# Nanobody mutations against DNA polymerase III subunit chi

Target, DNA polymerase III subunit chi from Verticiella: MADVHFSFNAPDRLLTACHLAAAHYREGGRLAVYCSDKRRLHAYNRLLWEYERGAFVPHLPAADPLAERTPIVLYDSPPPAEARIVLNLDDACVPEAQAYERILEVVGGGDAERERARRRWRDYQQAGHTIHRQDIANAE

Starting nanobody, numbered sequentially along the chain: EVKLVESGGGLVQPGGSLRLSCAASGSLSLLDDVGWYRQTPGKQRDLVADITSSGTTDYGDSVKGRFTISRDNTKNTVYLQMNSLKPEDTAVYYCYGLSRYFEQYWGQGTQVTVSS

Computed backbone of the complex, before any changes:
Amino acid sequence: MADVHFSFNAPDRLLTACHLAAAHYREGGRLAVYCSDKRRLHAYNRLLWEYERGAFVPHLPAADPLAERTPIVLYDSPPPAEARIVLNLDDACVPEAQAYERILEVVGGGDAERERARRRWRDYQQAGHTIHRQDIANAE
Amino acid sequence: EVKLVESGGGLVQPGGSLRLSCAASGSLSLLDDVGWYRQTPGKQRDLVADITSSGTTDYGDSVKGRFTISRDNTKNTVYLQMNSLKPEDTAVYYCYGLSRYFEQYWGQGTQVTVSS
């Protein structure tokens, strides 16, 4: 069983994911980012370097030999259980979600994206995961 | 806030049919997903059917082909047509809704019993 955190009302899913990764890095933490869609993961990789001038968030693809020493690691296949915290950028749920401590979900503003996210929500709930929600527009 | 109230449950023979209704006290259009779960004692609630605001439906494997979900936003009502009922369909059926803000709403449940 994992704790699944849905951040909704995000203006842009990938940009919000950049802010989440940066926050994890600044707190001294590690984060696995998962997306089986290689084009989306490549776009995220590029965006994370560029999204804010002066923001430097060390990140590498999992295949890079230096990934073990890097706080943010990008996976196009399910991250190892040792990752503990997975940020999901895929359209489907993180596979074998019960292996992780926490899953971070981001819901962008489009109708299709919200519909896919509600399906992910339902699937996590049916699998017995604990679900938490956070309205990005009313974040504390 | 939305309140959901189920009706239409009861006792039916195997092979029979029932139609469940779920009336919403607020506007049903505020719920992006609406549907039905069922629960037998000692088990978690299982998906029976849901329908999204765009009309996409999903069904539990054991009910595909036998049950049909529909929603009527003008009447603030969700329907579950249950055909070819089997004893294993015996359960408490709960109406369920999920808002665009990921708020969950549950009805009180209605008993469906399939027995000869």

All structures and changes in binding came from computation, not measurement.

1. Binder Asp33, which formed a salt bridge from CDR1 to target Arg118, was changed to Glu. Per the model, this probably lowered affinity. The variant had no reliable pose to explain why, and the starting design remained the incumbent.

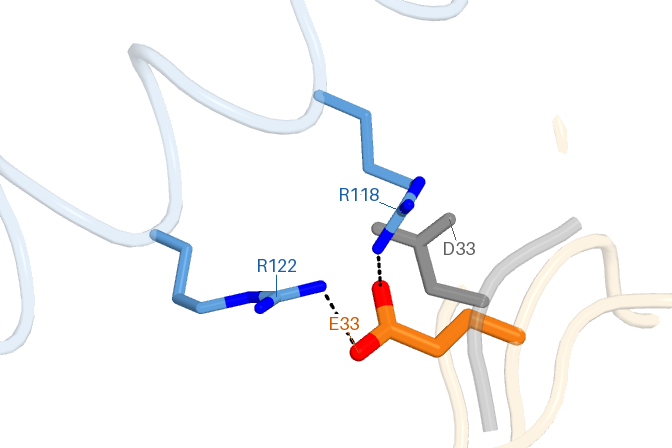
Asp33 to Glu near target Arg118 and Arg122, with the old side chain gray, the new one orange and target residues blue. The close-ups each come from a single predicted structure, whose polar contacts are dashed; a bond that most other predictions lack is treated as absent in the text.

2. The mutations were Thr52 to Ser in CDR2 and Gln104 to Met in CDR3. Thr52 had hydrogen-bonded to target Glu115, while Gln104 had touched target Trp121 and hydrogen-bonded to Gln125. The binder was then predicted to grip more loosely than the incumbent. Its placement was uncertain, and neither mutation could be singled out.

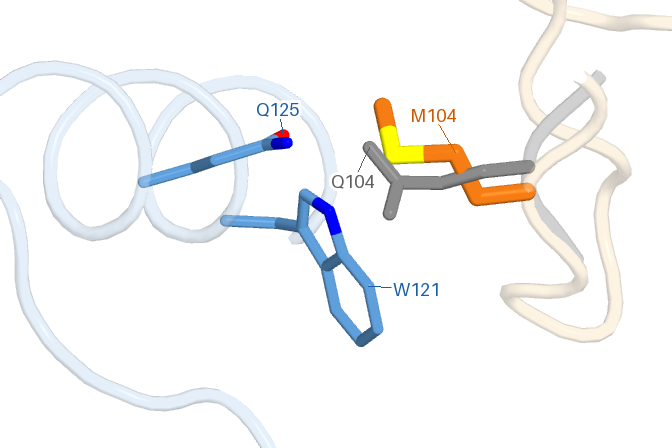
Gln104 to Met, with target Trp121 and Gln125.

3. Asp50 to Ser in CDR2 was paired with Tyr101 to Asp in CDR3. Asp50 had formed a salt bridge with target Arg122, and Tyr101 had rested against target Phe8. The variant ranked higher for predicted binding and became the incumbent. Ser50 still touched Arg122, and Asp101 kept the Phe8 contact while adding a backbone hydrogen bond to target Arg133. Binder Arg100 gained bonds to target Asp111 and Arg114, so a better-seated CDR3 may have outweighed the lost salt bridge.

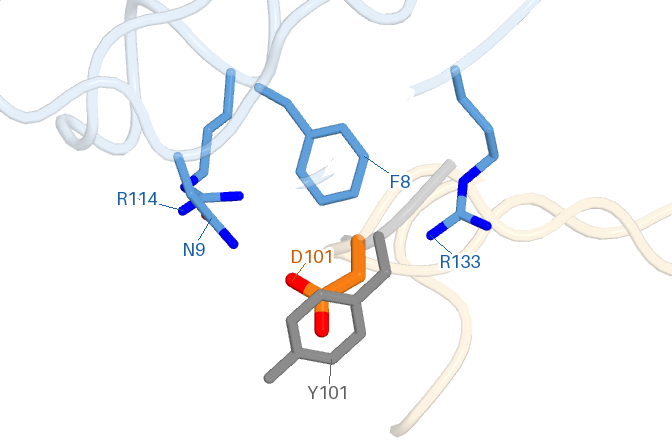
Tyr101 to Asp, with target Phe8, Asn9, Arg114 and Arg133.

4. Asp101 to Asn was combined with Gln104 to Glu. The old residues had contacted target Phe8 and Arg133, and target Gln125, respectively. Predicted binding was essentially unaltered, and the incumbent stayed. Asn101 traded the Arg133 bond for one to target Asn9, while Glu104 hydrogen-bonded to target Trp121 as well as Gln125. Gains and losses may have balanced.

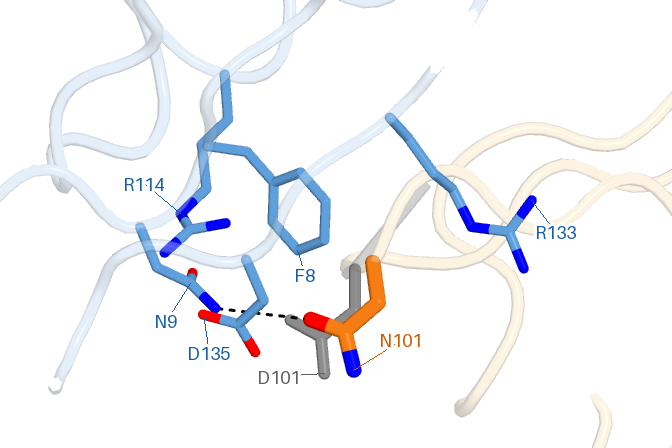
Asp101 to Asn, with target Phe8, Asn9, Arg114, Arg133 and Asp135.

5. Phe102, which lay among target Phe8, Val107, Ala117, Arg118 and Trp121, was changed to Val. The model put this binder about on par with the incumbent, which was kept. Val102 touched target Phe6, Val107 and Trp121, and binder Tyr37 gained contacts along the target helix. Those may have compensated for the smaller hydrophobic side chain.

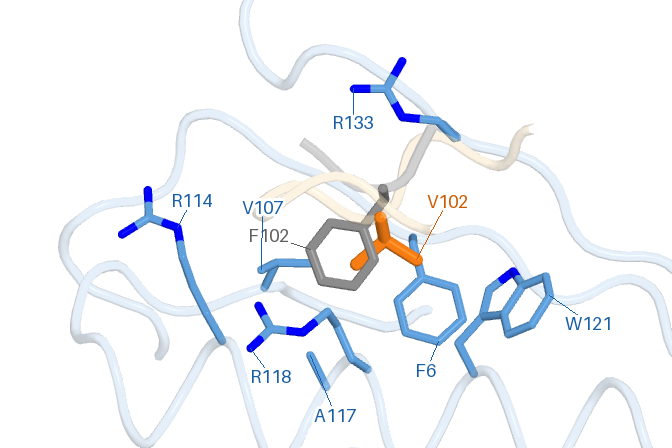
Phe102 to Val, with target residues including Phe6, Val107 and Trp121.

6. Leu98 in CDR3, lying against target Arg118 and Trp121, was changed to Phe. According to the model, affinity probably rose, and the variant became the incumbent. Phe98 kept both contacts and reached target Arg122. A broad aromatic ring plausibly suited this surface of tryptophan and flat arginine groups better than leucine did.

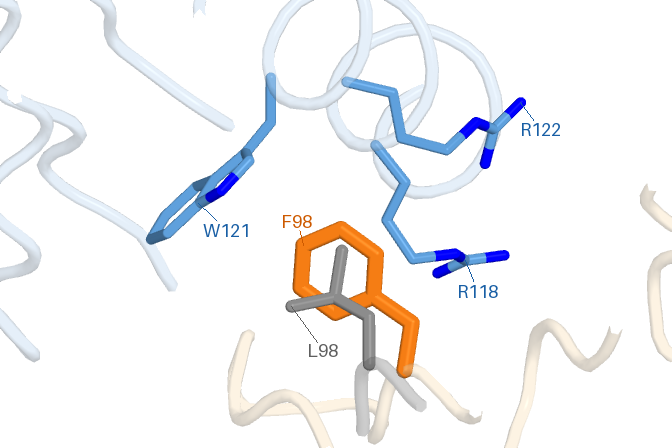
Leu98 to Phe, with target Arg118, Trp121 and Arg122.

7. Ser54 to Leu and Asp58 to Arg were made in CDR2. Ser54 had hydrogen-bonded to target Glu115, and Asp58 had formed salt bridges with target Arg119 and Arg122. The predicted grip was looser than the incumbent's. Leu54 touched Glu115 without bonding, and Arg58 paired with target Asp123 but sat close to both arginines. Repulsion and the missing hydrogen bond could each have contributed.

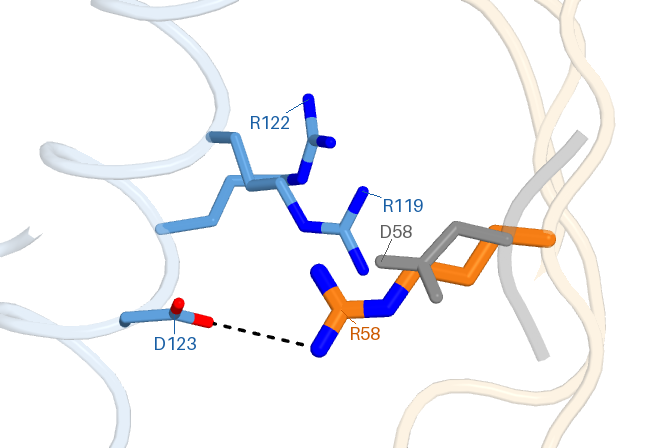
Asp58 to Arg, with target Arg119, Arg122 and Asp123.

8. Phe98 to His accompanied Glu103 to Asp. Phe98 had covered target Arg118, Trp121 and Arg122, and Glu103 had formed a salt bridge with target Arg133. Benchmarked against the incumbent, the variant ranked lower for predicted binding. His98 missed Arg122. Asp103 kept the salt bridge, but binder residues 101 and 102 lost their backbone bonds to Arg133, suggesting that the loop had shifted.

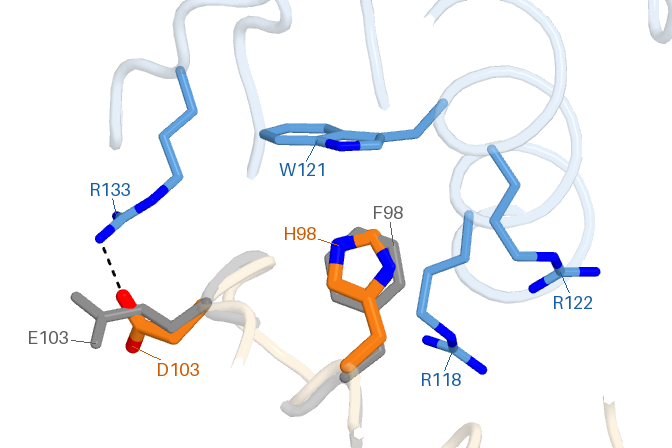
Phe98 to His and Glu103 to Asp, with target Arg118, Trp121, Arg122 and Arg133.

9. Phe98 to Leu was joined by Arg100 to Asp. Phe98 had spanned target Arg118, Trp121 and Arg122, while Arg100 had a salt bridge to target Asp111 and a backbone bond to Arg114. The pair produced far weaker predicted binding. Leu98 missed Arg122, and Asp100 exchanged the old bonds for salt bridges to target Arg114 and Arg118. The drop exceeded what trial 6 implied for Leu98 alone, so Arg100 probably mattered despite its positively charged neighbors.

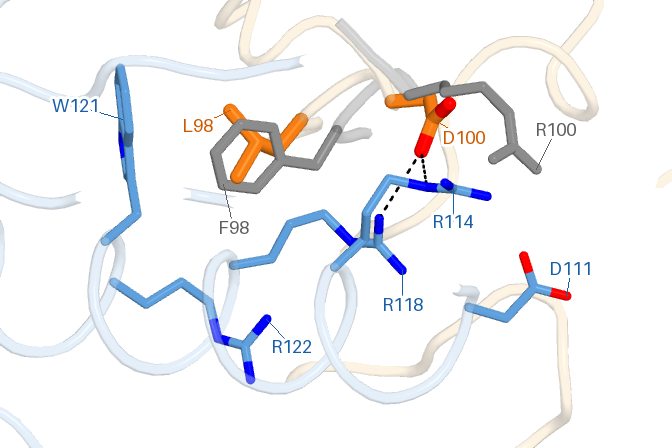
Arg100 to Asp and Phe98 to Leu, with target Asp111, Arg114, Arg118, Trp121 and Arg122.

10. Asp33 to Glu was tried with Glu103 to Gln. Asp33 now had salt bridges to target Arg118 and Arg122, and Glu103 had one to target Arg133. The modelled binder was roughly level with the incumbent, which stayed. Glu33 kept both bridges, and Gln103 hydrogen-bonded to Arg133, so a charge at 103 appeared dispensable. Compared with trial 1, the effect of Glu33 seemed to depend on the surrounding sequence.

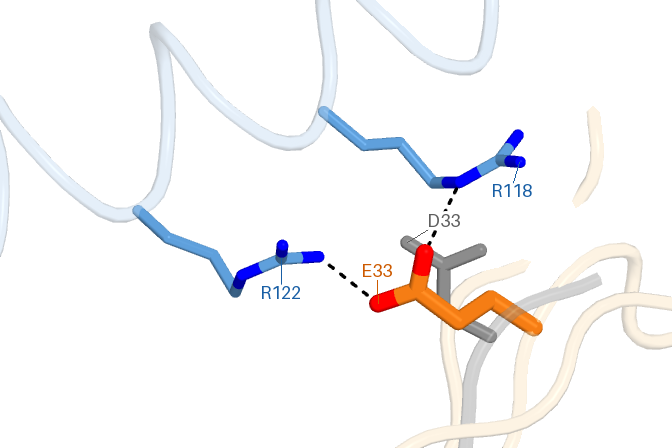
Asp33 to Glu, with target Arg118 and Arg122.

11. Arg100 to Gly, Phe102 to Thr and Glu103 to Asp were made together. The old residues had engaged target Asp111 and Arg114, the hydrophobic patch around Val107, and Arg133, respectively. Per the model, affinity probably fell far below the incumbent's. No dependable pose emerged, though removing two large side chains may have left CDR3 poorly anchored.

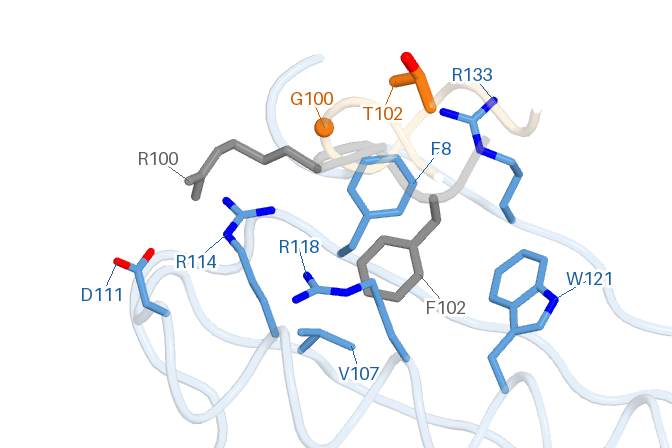
Phe102 to Thr and Arg100 to Gly, overlaid on the earlier design's pose, with target residues including Val107, Asp111, Arg114 and Trp121.

12. Ser54 to Gly was paired with Tyr96 to Phe. Ser54 had hydrogen-bonded to target Glu115, and Tyr96 in CDR3 had leaned on target Arg122. The binder was expected to hold more loosely than the incumbent. Phe96 still touched Arg122, but Gly54 made no lasting contact and binder Thr52 also let go of Glu115. Weaker anchoring of CDR2 was a plausible cause.

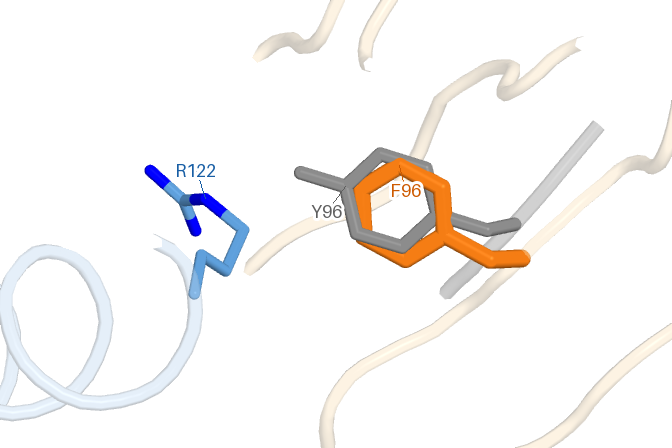
Tyr96 to Phe, with target Arg122.

13. Ser54 to Arg and Glu103 to Gln replaced residues bonded to target Glu115 and Arg133, respectively. The variant ranked about equally with the incumbent for predicted binding and was not adopted. Arg54 only grazed target Asp111, Ala112 and Glu115, and Gln103 only brushed Arg133. The contacts did not explain this tolerance, though a positive charge may have suited the acidic patch.

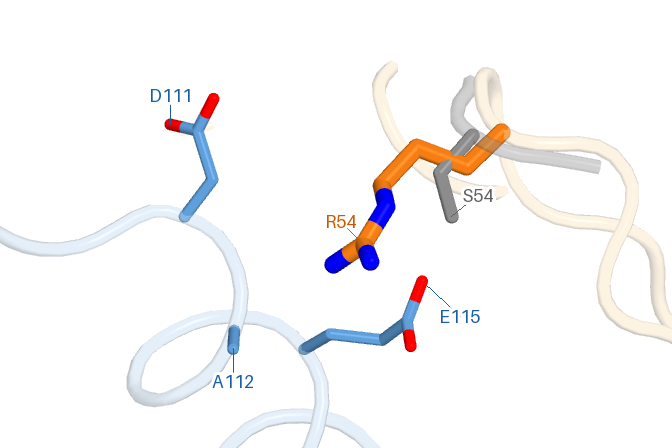
Ser54 to Arg, with target Asp111, Ala112 and Glu115.

14. The mutations were Asp58 to Leu, Asp101 to Asn and Phe102 to Trp. Asp58 had bridged target Arg119 and Arg122, Asp101 had contacted target Phe8 and Arg133, and Phe102 had occupied the hydrophobic patch. The result was far weaker predicted binding than the incumbent's. Trp102 kept the old contacts, but Leu58 and Asn101 scarcely reached the target, and binder Thr52 and Ser54 lost their bonds to target Glu115. Removing the acid at 58 may have loosened CDR2, although no mutation was isolated.

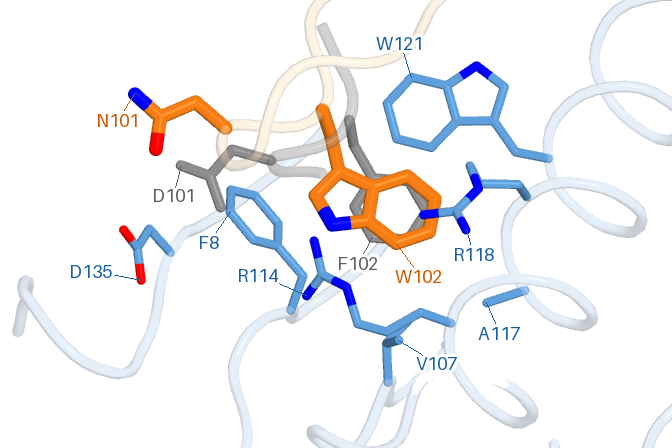
Phe102 to Trp and Asp101 to Asn, with target residues including Phe8, Val107, Arg118 and Trp121.

15. Phe98 to Leu and Asp101 to Tyr restored two starting residues. Phe98 had touched target Arg118, Trp121 and Arg122, and Asp101 had met target Phe8 and Arg133. The model judged the binder far inferior to the incumbent. Leu98 lost Arg122, Tyr101 lost the Arg133 backbone bond, and binder Arg100 lost its hold on target Arg114. As Ser50 remained, this suggested that Asp101 had contributed to the gain in trial 3.

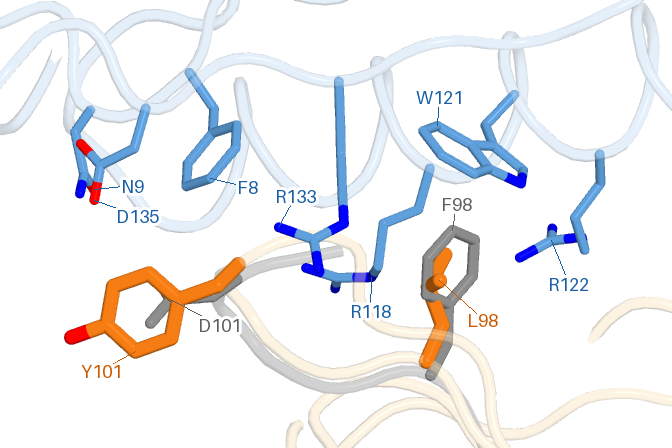
Asp101 to Tyr and Phe98 to Leu, with target residues including Phe8, Trp121, Arg122 and Arg133.

16. Asp58 to Gln, Tyr96 to Phe and Asp101 to Leu were combined. Asp58 had paired with target Arg119 and Arg122, Tyr96 had touched Arg122, and Asp101 had contacted target Phe8 and Arg133. Computed affinity probably dropped well below the incumbent's. Leu101 kept those contacts, but Gln58 offered only a hydrogen bond to Arg122, and Phe96 had no consistent partner. Binder Thr52 and Ser54 again lost their bonds to target Glu115, consistent with CDR2 needing an acid at 58.

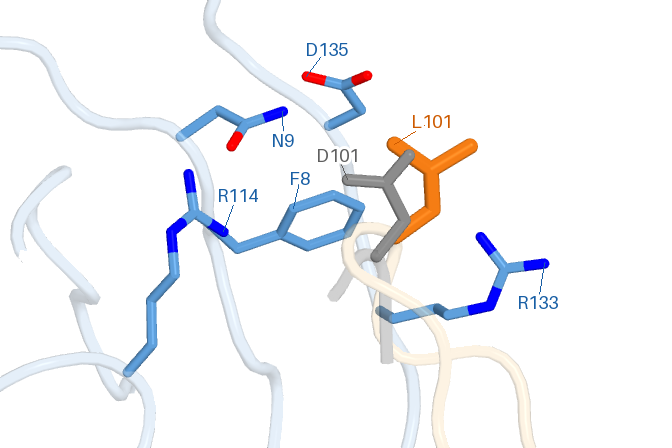
Asp101 to Leu, with target Phe8, Asn9, Arg114, Arg133 and Asp135.

17. Asp33 to Glu, Thr52 to His and Asp58 to Glu were made together. Asp33 had bridged target Arg118 and Arg122, Thr52 had bonded to target Glu115, and Asp58 had bridged target Arg119 and Arg122. The binder was predicted to grip more tightly and became the incumbent. Both glutamates kept the salt bridges, Glu58 also lay along Arg119, and His52 touched Glu115 while hydrogen-bonding to Arg118. Longer side chains may have fitted the arginines better, offsetting lost contacts such as that of binder Phe98 with Arg122, but the credit could not be divided.

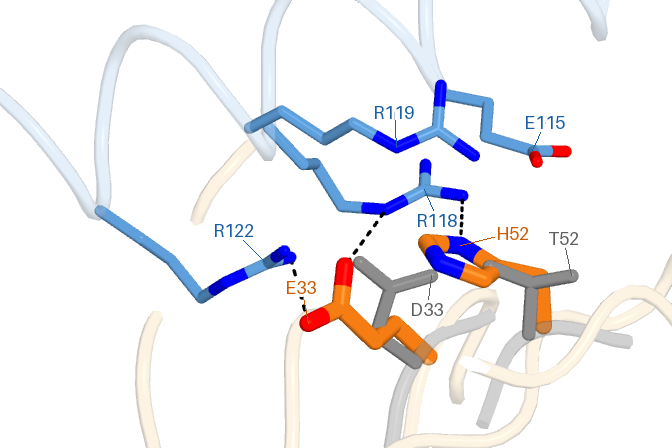
Asp33 to Glu and Thr52 to His, with target Glu115, Arg118, Arg119 and Arg122.

The best design overall came from trial 17 and carried Glu33, Ser50, His52, Glu58, Phe98 and Asp101. Its predicted binding was far better than the starting design's, with a confidently modelled interface.

Final sequence: EVKLVESGGGLVQPGGSLRLSCAASGSLSLLDEVGWYRQTPGKQRDLVASIHSSGTTEYGDSVKGRFTISRDNTKNTVYLQMNSLKPEDTAVYYCYGFSRDFEQYWGQGTQVTVSS

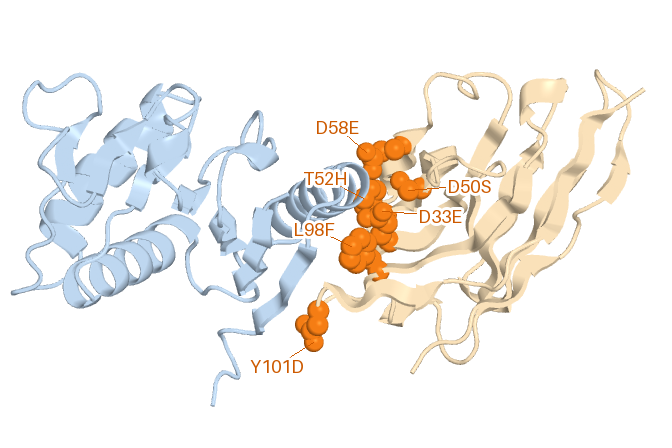
The final complex, with the target pale blue, the binder pale orange and side chains that differ from the start as orange spheres.

The predictions favored acids at binder positions 32, 33 and 58, facing target Arg118, Arg119 and Arg122, with His52 and a polar residue at 54 beside target Glu115. In CDR3 they favored Phe98 against target Arg118 and Trp121, Arg100 reaching target Asp111, and a small polar residue such as Asp101 near target Phe8 and Arg133. Position 102 suited a hydrophobic side chain over target Val107 and Trp121, with Val about as good as Phe, and position 103 tolerated Gln.

The predictions disfavored Leu or His at 98, loss of Arg100, loss of the acid at 58, Leu or Gly at 54, and Tyr or Leu at 101, although most of these were tested only alongside other mutations. Extra negative charge was not a general answer to this arginine-rich surface, since the best design had given up Asp50 and kept Arg100.